# Side-chain replacements in a nanobody against Obscurin-like protein 1

The target was an Ig-like domain of human Obscurin-like protein 1.

Target sequence: PPVRIIYPRDEVTLIAVTLECVVLMCELSREDAPVRWYKDGLEVEESEALVLERDGPRCRLVLPAAQPEDGGEFVCDAGDDSAFFTVTVT

Starting nanobody, numbered sequentially along the chain: QGQLVESGGGLVQPGGSLRLSCADAGDKFSRYPFAWYRQAPGKERELVARITSDGSTDYADFVKGRFTISRDNAKSTLYLQMNSLKPEDTAMYYCARGVGSADYYPYWGQGTRVTVSA

The predicted pose of the binder on its target:
């Protein structure tokens, strides 16, 4: 069966201040469904500055100390469905 | 995994027209960018046209003026209207779905064959 992102259903817009911890999260219709995270159309890579977390159906992308260059368009993609986030870091 | 299903390919004479369709059953169709790519035998896959979620379009130089990409968000369907077809347009045509910025398309249909023969 298709995987759906049950939250969020609409694009999320976030404005953060430099060094703020930014968390993007989505909840899937299934606990075991894989996701891929993208920034500006390119799959992200984990680092100390960008951490991916998973807790059952909940998927998180964390910017522990956001920098202005971390801003952009983020997508949590489950193949059958996607969640869209626009992040601006001032 | 979501499914992209192309249709509308076939055999056509030079100068003819075809309209390709690509159906995506998900309810997020209106939010995704899409593209058409083609691959002729023995050649690399190449971009034909792309369309953003808000409807902006871009075309490869070789198809400008002859092909039109469009989307119908109510029907969750992507189209490629192909006019003035030439033998060099013979290829497998693929629908591709992006997830953000325009130049990356991780999801692809199985393709529909277009043959233009004199």
């Amino acid at each position: 069966p298709p995987v759906r992102i049950i939250y969020p259903r609409d694009e999320v817009t976030l404005i953060a201040v430099t060094l703020e911890c930014v968390v993007l999260m989505c909840e899937l219709s299934r606990e075991d469904a894989p996701v891929r995270w993208y920034k500006d159309g390119l799959e992200v890579e984990e680092s100390e500055a960008l951490v991916l977390e998973r807790d059952g159906p909940r998927c998180r992308l964390v910017l522990p100390a956001a920098q202005p260059e971390d801003g952009g368009e983020f997508v949590c993609d489950a193949g059958d469905d996607s969640a869209f986030f626009t992040v601006t870091v001032t | 995994q979501g499914q992209l299903v192309e249709s509308g390919g076939g055999l056509v004479q030079p100068g003819g027209s075809l309209r390709l369709s690509c159906a995506d059953a998900g309810d997020k169709f209106s939010r995704y960018p899409f593209a058409w790519y083609r691959q002729a035998p023995g050649k690399e896959r190449e971009l034909v046209a792309r369309i953003t979620s808000d409807g902006s379009t871009d075309y490869a130089d070789f198809v400008k003026g002859r092909f039109t990409i469009s989307r119908d968000n109510a029907k969750s369907t992507l189209y490629l209207q192909m006019n003035s077809l030439k033998p060099e347009d013979t290829a497998m045509y693929y629908c591709a779905r992006g997830v953000g910025s325009a130049d990356y398309y991780p999801y692809w249909g199985q393709g529909t064959r277009v043959t233009v023969s004199a």

None of these binders was made or tested, so all structures and binding effects are predictions.

1. The CDR1 replacements D27W and K28S left the predicted hold on the target about as it was. Binder D27 had formed salt bridges with target R4 and R9, and binder K28 with target D81, but each also lay near a like charge. W27 instead rested against target R4, D80 and D81, while S28 hydrogen-bonded to D81 and touched F84. The new contacts apparently offset the lost ones, and the starting design remained the template for the next variant.

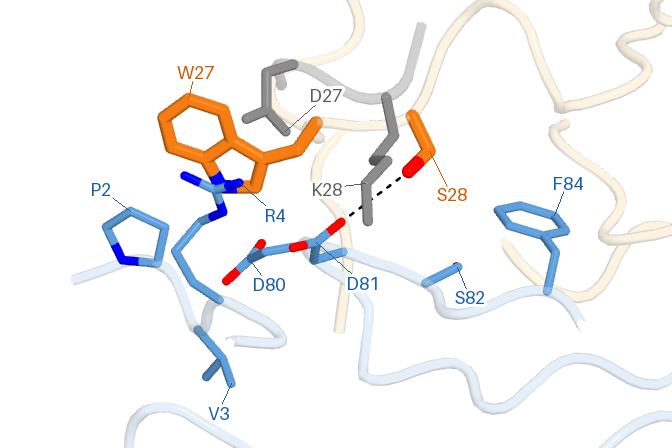
D27W and K28S near target R4, D80, D81 and F84, with old side chains gray, new ones orange and target residues blue. Throughout, dashed lines are the polar contacts of just the one model drawn; the discussion ignores those that don't recur across predictions.

2. Together, R31Y in CDR1 and R97Y, V99Y and Y104F in CDR3 were a large loss for predicted binding. In the template, binder R31 lay against target F84, binder R97 paired with target D77, and binder V99 and Y104 met target Y38. The variant could not be placed reliably. Lost charge pairing or crowding by the new rings may have contributed, and the template was kept.

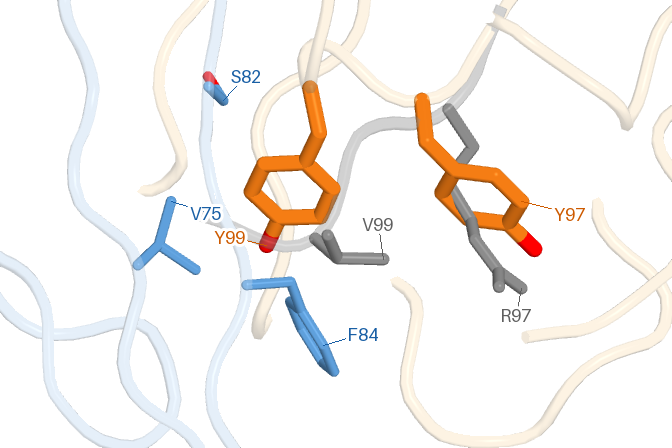
V99Y and R97Y near target V75, S82 and F84, with the old binder laid onto the new pose.

3. Grafting S30G onto the template left its modelled grip essentially unchanged. Neither serine nor glycine at this CDR1 position made a lasting target contact. Elsewhere, binder Y104 and P106 gained contact with target L42 and Y38, while binder V99 lost touch with target D77. The replacement was not retained here.

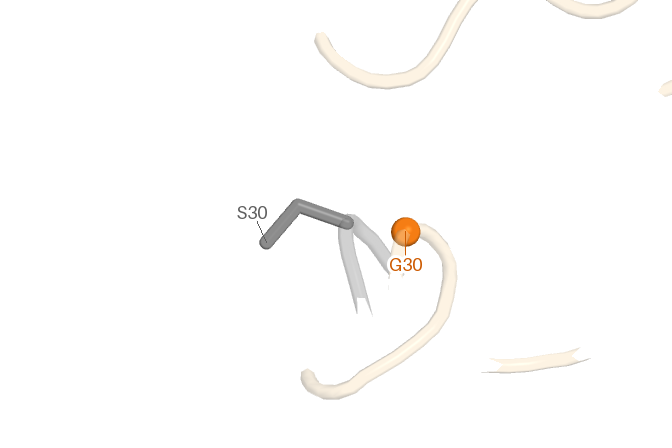
S30G, with no target residue close enough to be drawn.

4. In the variant with R31N, R97V, G100K and Y107L, the computed hold was far weaker. The replacements removed both arginines that had met target F84 and D77, along with a CDR3 tyrosine that had hydrogen-bonded to D77. They also put a long side chain where binder G100 had only grazed target G41 and E73. No dependable binding mode emerged to separate these effects, and the set was dropped.

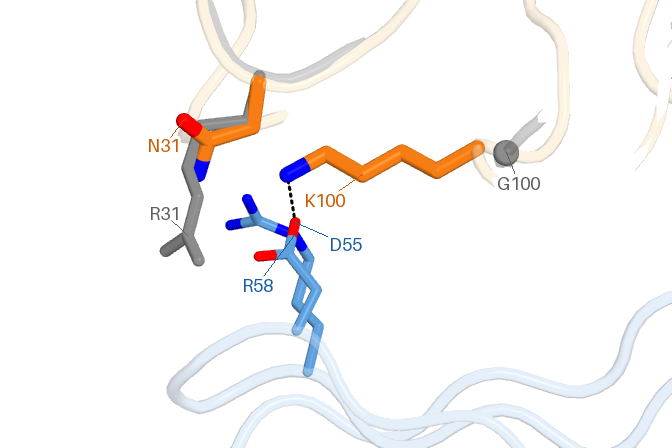
R31N and G100K near target D55 and R58, with the old binder superimposed on the new pose.

5. R31Y with G100N left the predicted hold much looser than the template's. The binder lost the arginine beside target F84 and the glycine near target G41 and E73, and its position became uncertain. Glycine allows backbone shapes that most residues resist, so CDR3 may have needed it, but either replacement could have been responsible. Neither was kept.

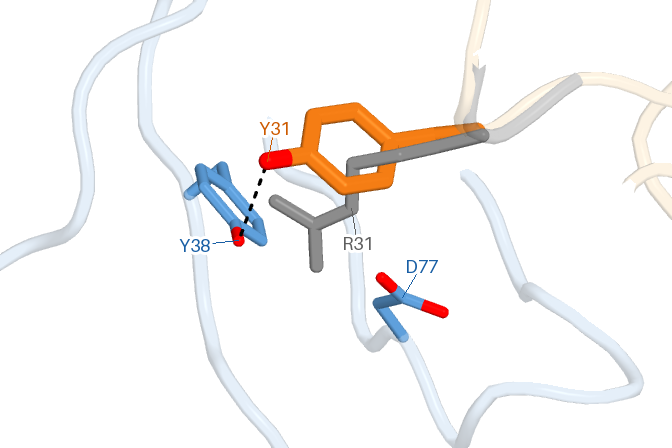
R31Y near target Y38 and D77, with the old binder laid onto the new pose.

6. V99A alone was a loss for predicted binding. This CDR3 valine had nestled against target Y38 and D77, and with alanine the binder had no well-defined placement. Trimming a branched side chain to a methyl group plausibly removed useful nonpolar contact, so the template kept V99.

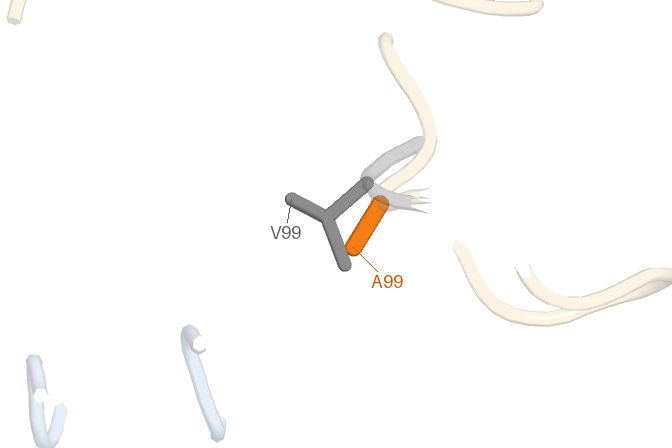
V99A, with the old binder overlaid on the new pose and no target residue near enough to show.

7. Adding V99H and A102S to the template greatly loosened its modelled grip. Binder A102 had made no consistent contact, whereas V99 had sat against target Y38 and D77. The larger, more polar histidine may have fitted poorly there, although the variant gave no trustworthy structure to confirm this. Both replacements were discarded.

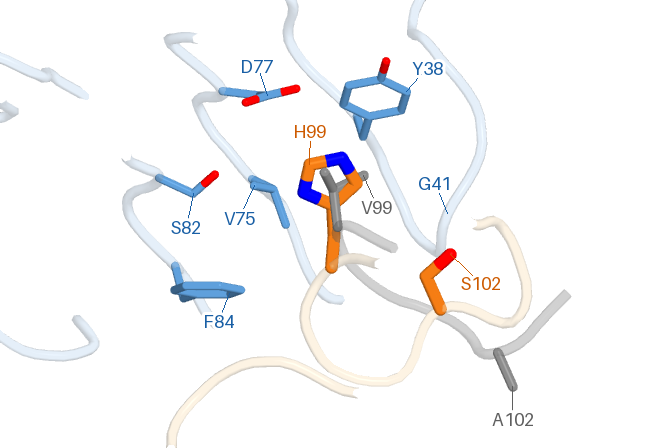
V99H and A102S near target Y38, G41, V75 and D77.

8. In the Y104E variant, the predicted hold was slightly stronger. The CDR3 tyrosine had leaned on target Y38, while the glutamate gave up that contact and lay near the like-charged target E43. These contacts did not explain the gain. The variant became the template.

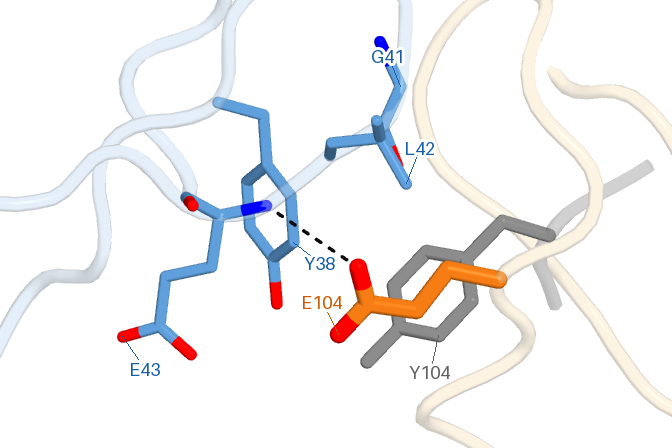
Y104E near target Y38, G41, L42 and E43.

9. D27E, K28S, S101T and E104M left the computed hold far looser than the new template's. Binder D27 and K28 had formed salt bridges with target R4 and D81, and binder S101 had hydrogen-bonded to the backbone of target D40. Methionine removed the negative charge near target E43, yet the variant found no convincing fit. K28S had been tolerated alongside D27W, so the cause remained unclear. The template stood.

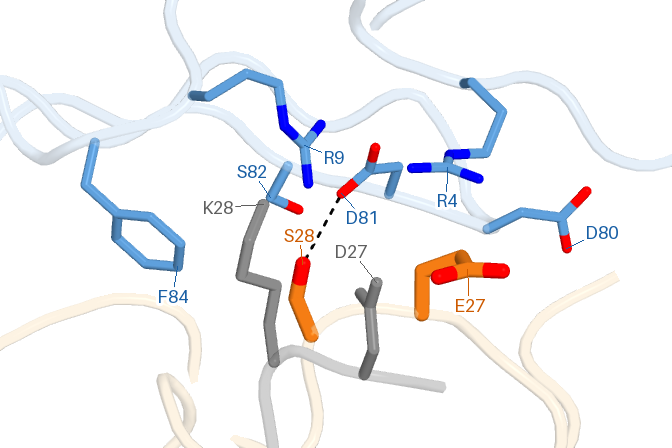
D27E and K28S near target R4, R9, D81 and S82.

10. P33H in CDR1 with T52D, S53K and D54K in CDR2 was a gain for predicted binding. None of the original residues had held a regular target contact, and of the new ones only K53 did, through a salt bridge with target E73. Binder V99 also reached target V75, and binder R97 bonded to the backbone of target D80, although binder Y107 lost its hydrogen bond to target D77. A more positive CDR2 may have suited this acidic surface, but no replacement was tried alone. All four entered the template.

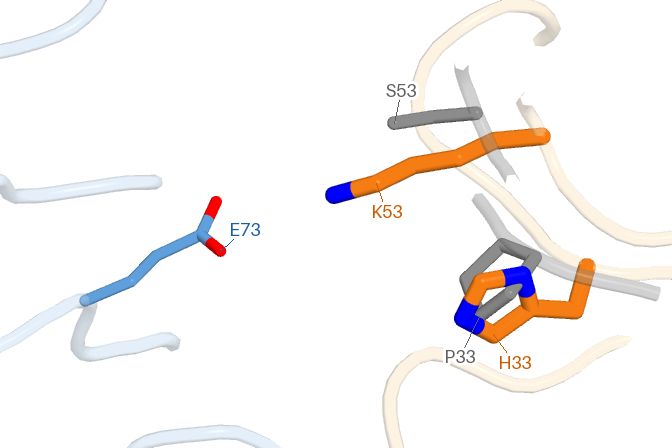
S53K and P33H, shown with target E73.

11. Grafting D27W, K28D, P106E and Y107R onto the template sharply loosened its expected grip. Binder D27 had paired with target R9, and K28D reversed a charge that had paired with target D81. In CDR3, P106 had brushed target R36, Y38 and D77, and Y107 had covered target G79 and D80. Repulsion between the new acids and the target's aspartates was a possible cause, but the complex was too uncertain to tell. Nothing was carried forward.

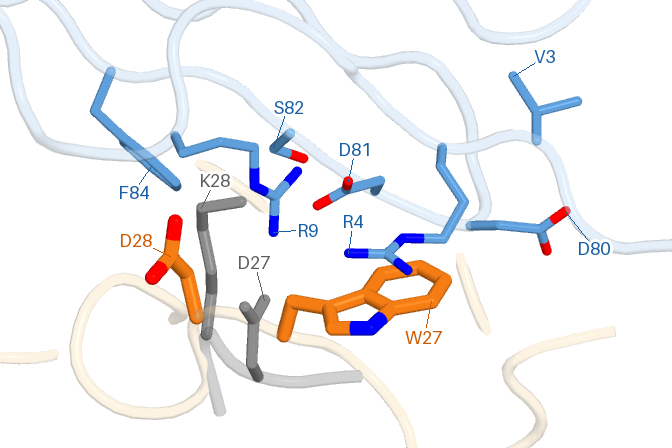
D27W and K28D near target R4, R9, D80 and D81.

12. In the variant with S56D and A102S, the modelled hold was about the same. Binder position 56, in CDR2, engaged the target neither before nor after, and S102 only skimmed target G41. Both positions seemed peripheral enough to tolerate these small side chains, and the template stayed as it was.

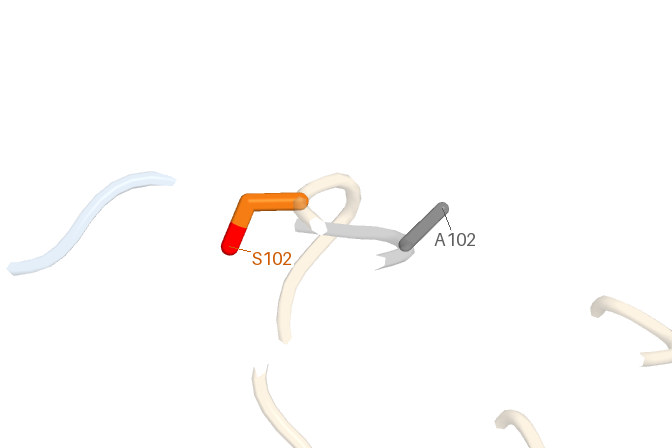
A102S, with the old binder laid onto the new pose and no target residue close enough to be drawn.

13. H33D, D52S, K53S and A102S left the predicted hold far looser. The binder shifted, and the salt bridge from its K53 to target E73 disappeared. Binder D27 switched from target R9 to R4, and binder S102 gained a hydrogen bond to the backbone of target G41. The result was consistent with a useful positive charge at position 53, though the accompanying replacements prevented a firm conclusion. The template was retained.

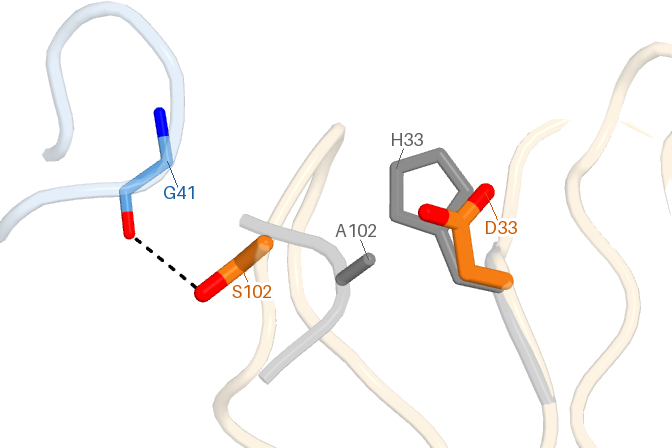
A102S and H33D with target G41, the old binder superimposed on the new pose.

14. The combination of D27M, R97I, S101L and Y107K was a large loss for computed binding. Binder D27 had paired with target R9, binder R97 and Y107 had gripped the target loop at G79 and D80, and binder S101 had made a backbone hydrogen bond with target G41. Nonpolar side chains at positions 27 and 97 could not reproduce those polar interactions, which may partly explain why no reliable arrangement appeared. The set was dropped.

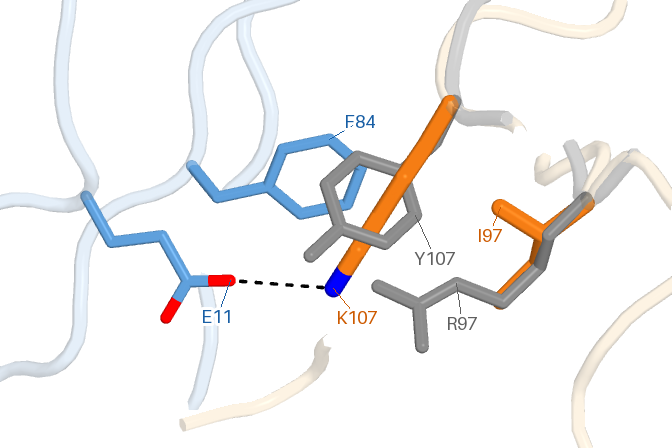
Y107K and R97I near target E11 and F84, with the old binder overlaid on the new pose.

15. Introducing K28H left the template's predicted grip about unchanged. Histidine preserved the hydrogen bond to the backbone of target S82 and the contact with target F84. It lost the salt bridge to target D81, but also removed a like charge near target R9, and these effects may have cancelled. The template kept lysine.

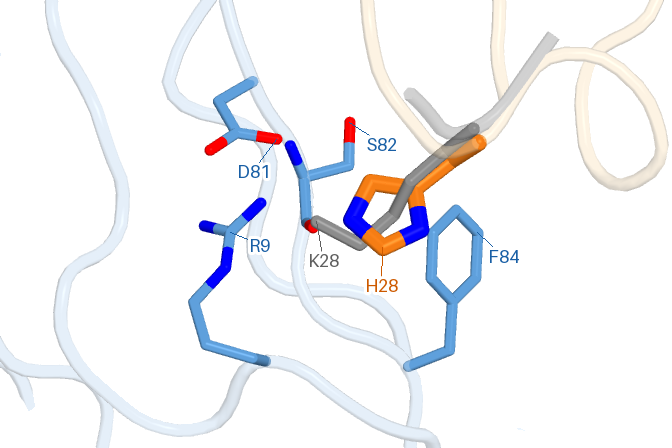
K28H near target R9, D81, S82 and F84.

16. In the variant with S30G and Y105F, the predicted hold was stronger. Neither binder position had a persistent target contact before or after, and some contacts with target S82 and F84 were lost elsewhere, so the interface offered no explanation. An effect on loop shape was possible. S30G had been neutral in an earlier template, but Y105F was never tried alone, so the credit belonged to the pair. Both were kept.

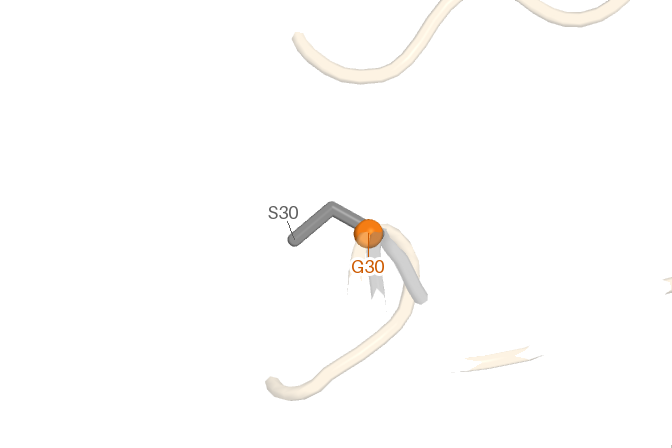
S30G, with no target residue near enough to show.

The best design carried S30G, P33H, T52D, S53K, D54K, Y104E and Y105F. It was predicted to bind far better than the starting nanobody, with moderate confidence in its modelled interface.

Final sequence: QGQLVESGGGLVQPGGSLRLSCADAGDKFGRYHFAWYRQAPGKERELVARIDKKGSTDYADFVKGRFTISRDNAKSTLYLQMNSLKPEDTAMYYCARGVGSADEFPYWGQGTRVTVSA

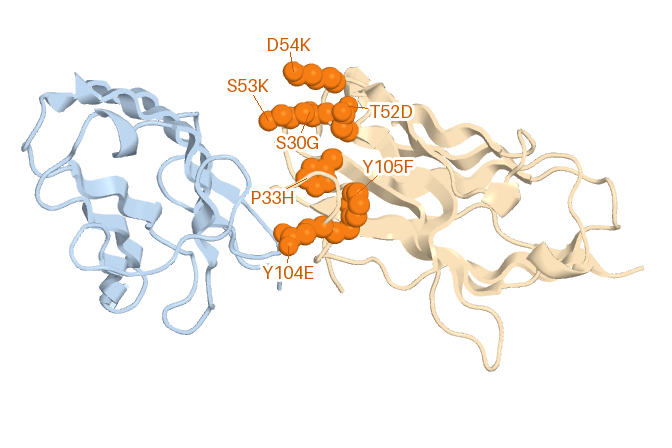
The whole final complex, with the target pale blue, the binder pale orange and side chains that differ from the start as orange spheres.

The predictions favored preserving the central contacts of CDR1 and CDR3. In CDR3, this meant a compact, branched nonpolar residue at 99 against target Y38, V75 and D77, with arginine at 97 and tyrosine at 107 hydrogen-bonding to the target's G79–D80 loop. Binder S101 and P106 added contacts with target G41 and R36. In CDR1, an acid at 27 paired with target R9, arginine at 31 met target E11 and F84, and tyrosine at 32 bonded to target S82. Position 28 accepted either lysine or histidine.

The predicted gains came from around this core. They included a more positive CDR2, although the bridge from binder K53 to target E73 was not among the final model's contacts. The predictions disfavored shrinking binder V99, as well as every combination that replaced binder R31, R97, V99, G100, S101 or Y107, though only V99 was examined on its own.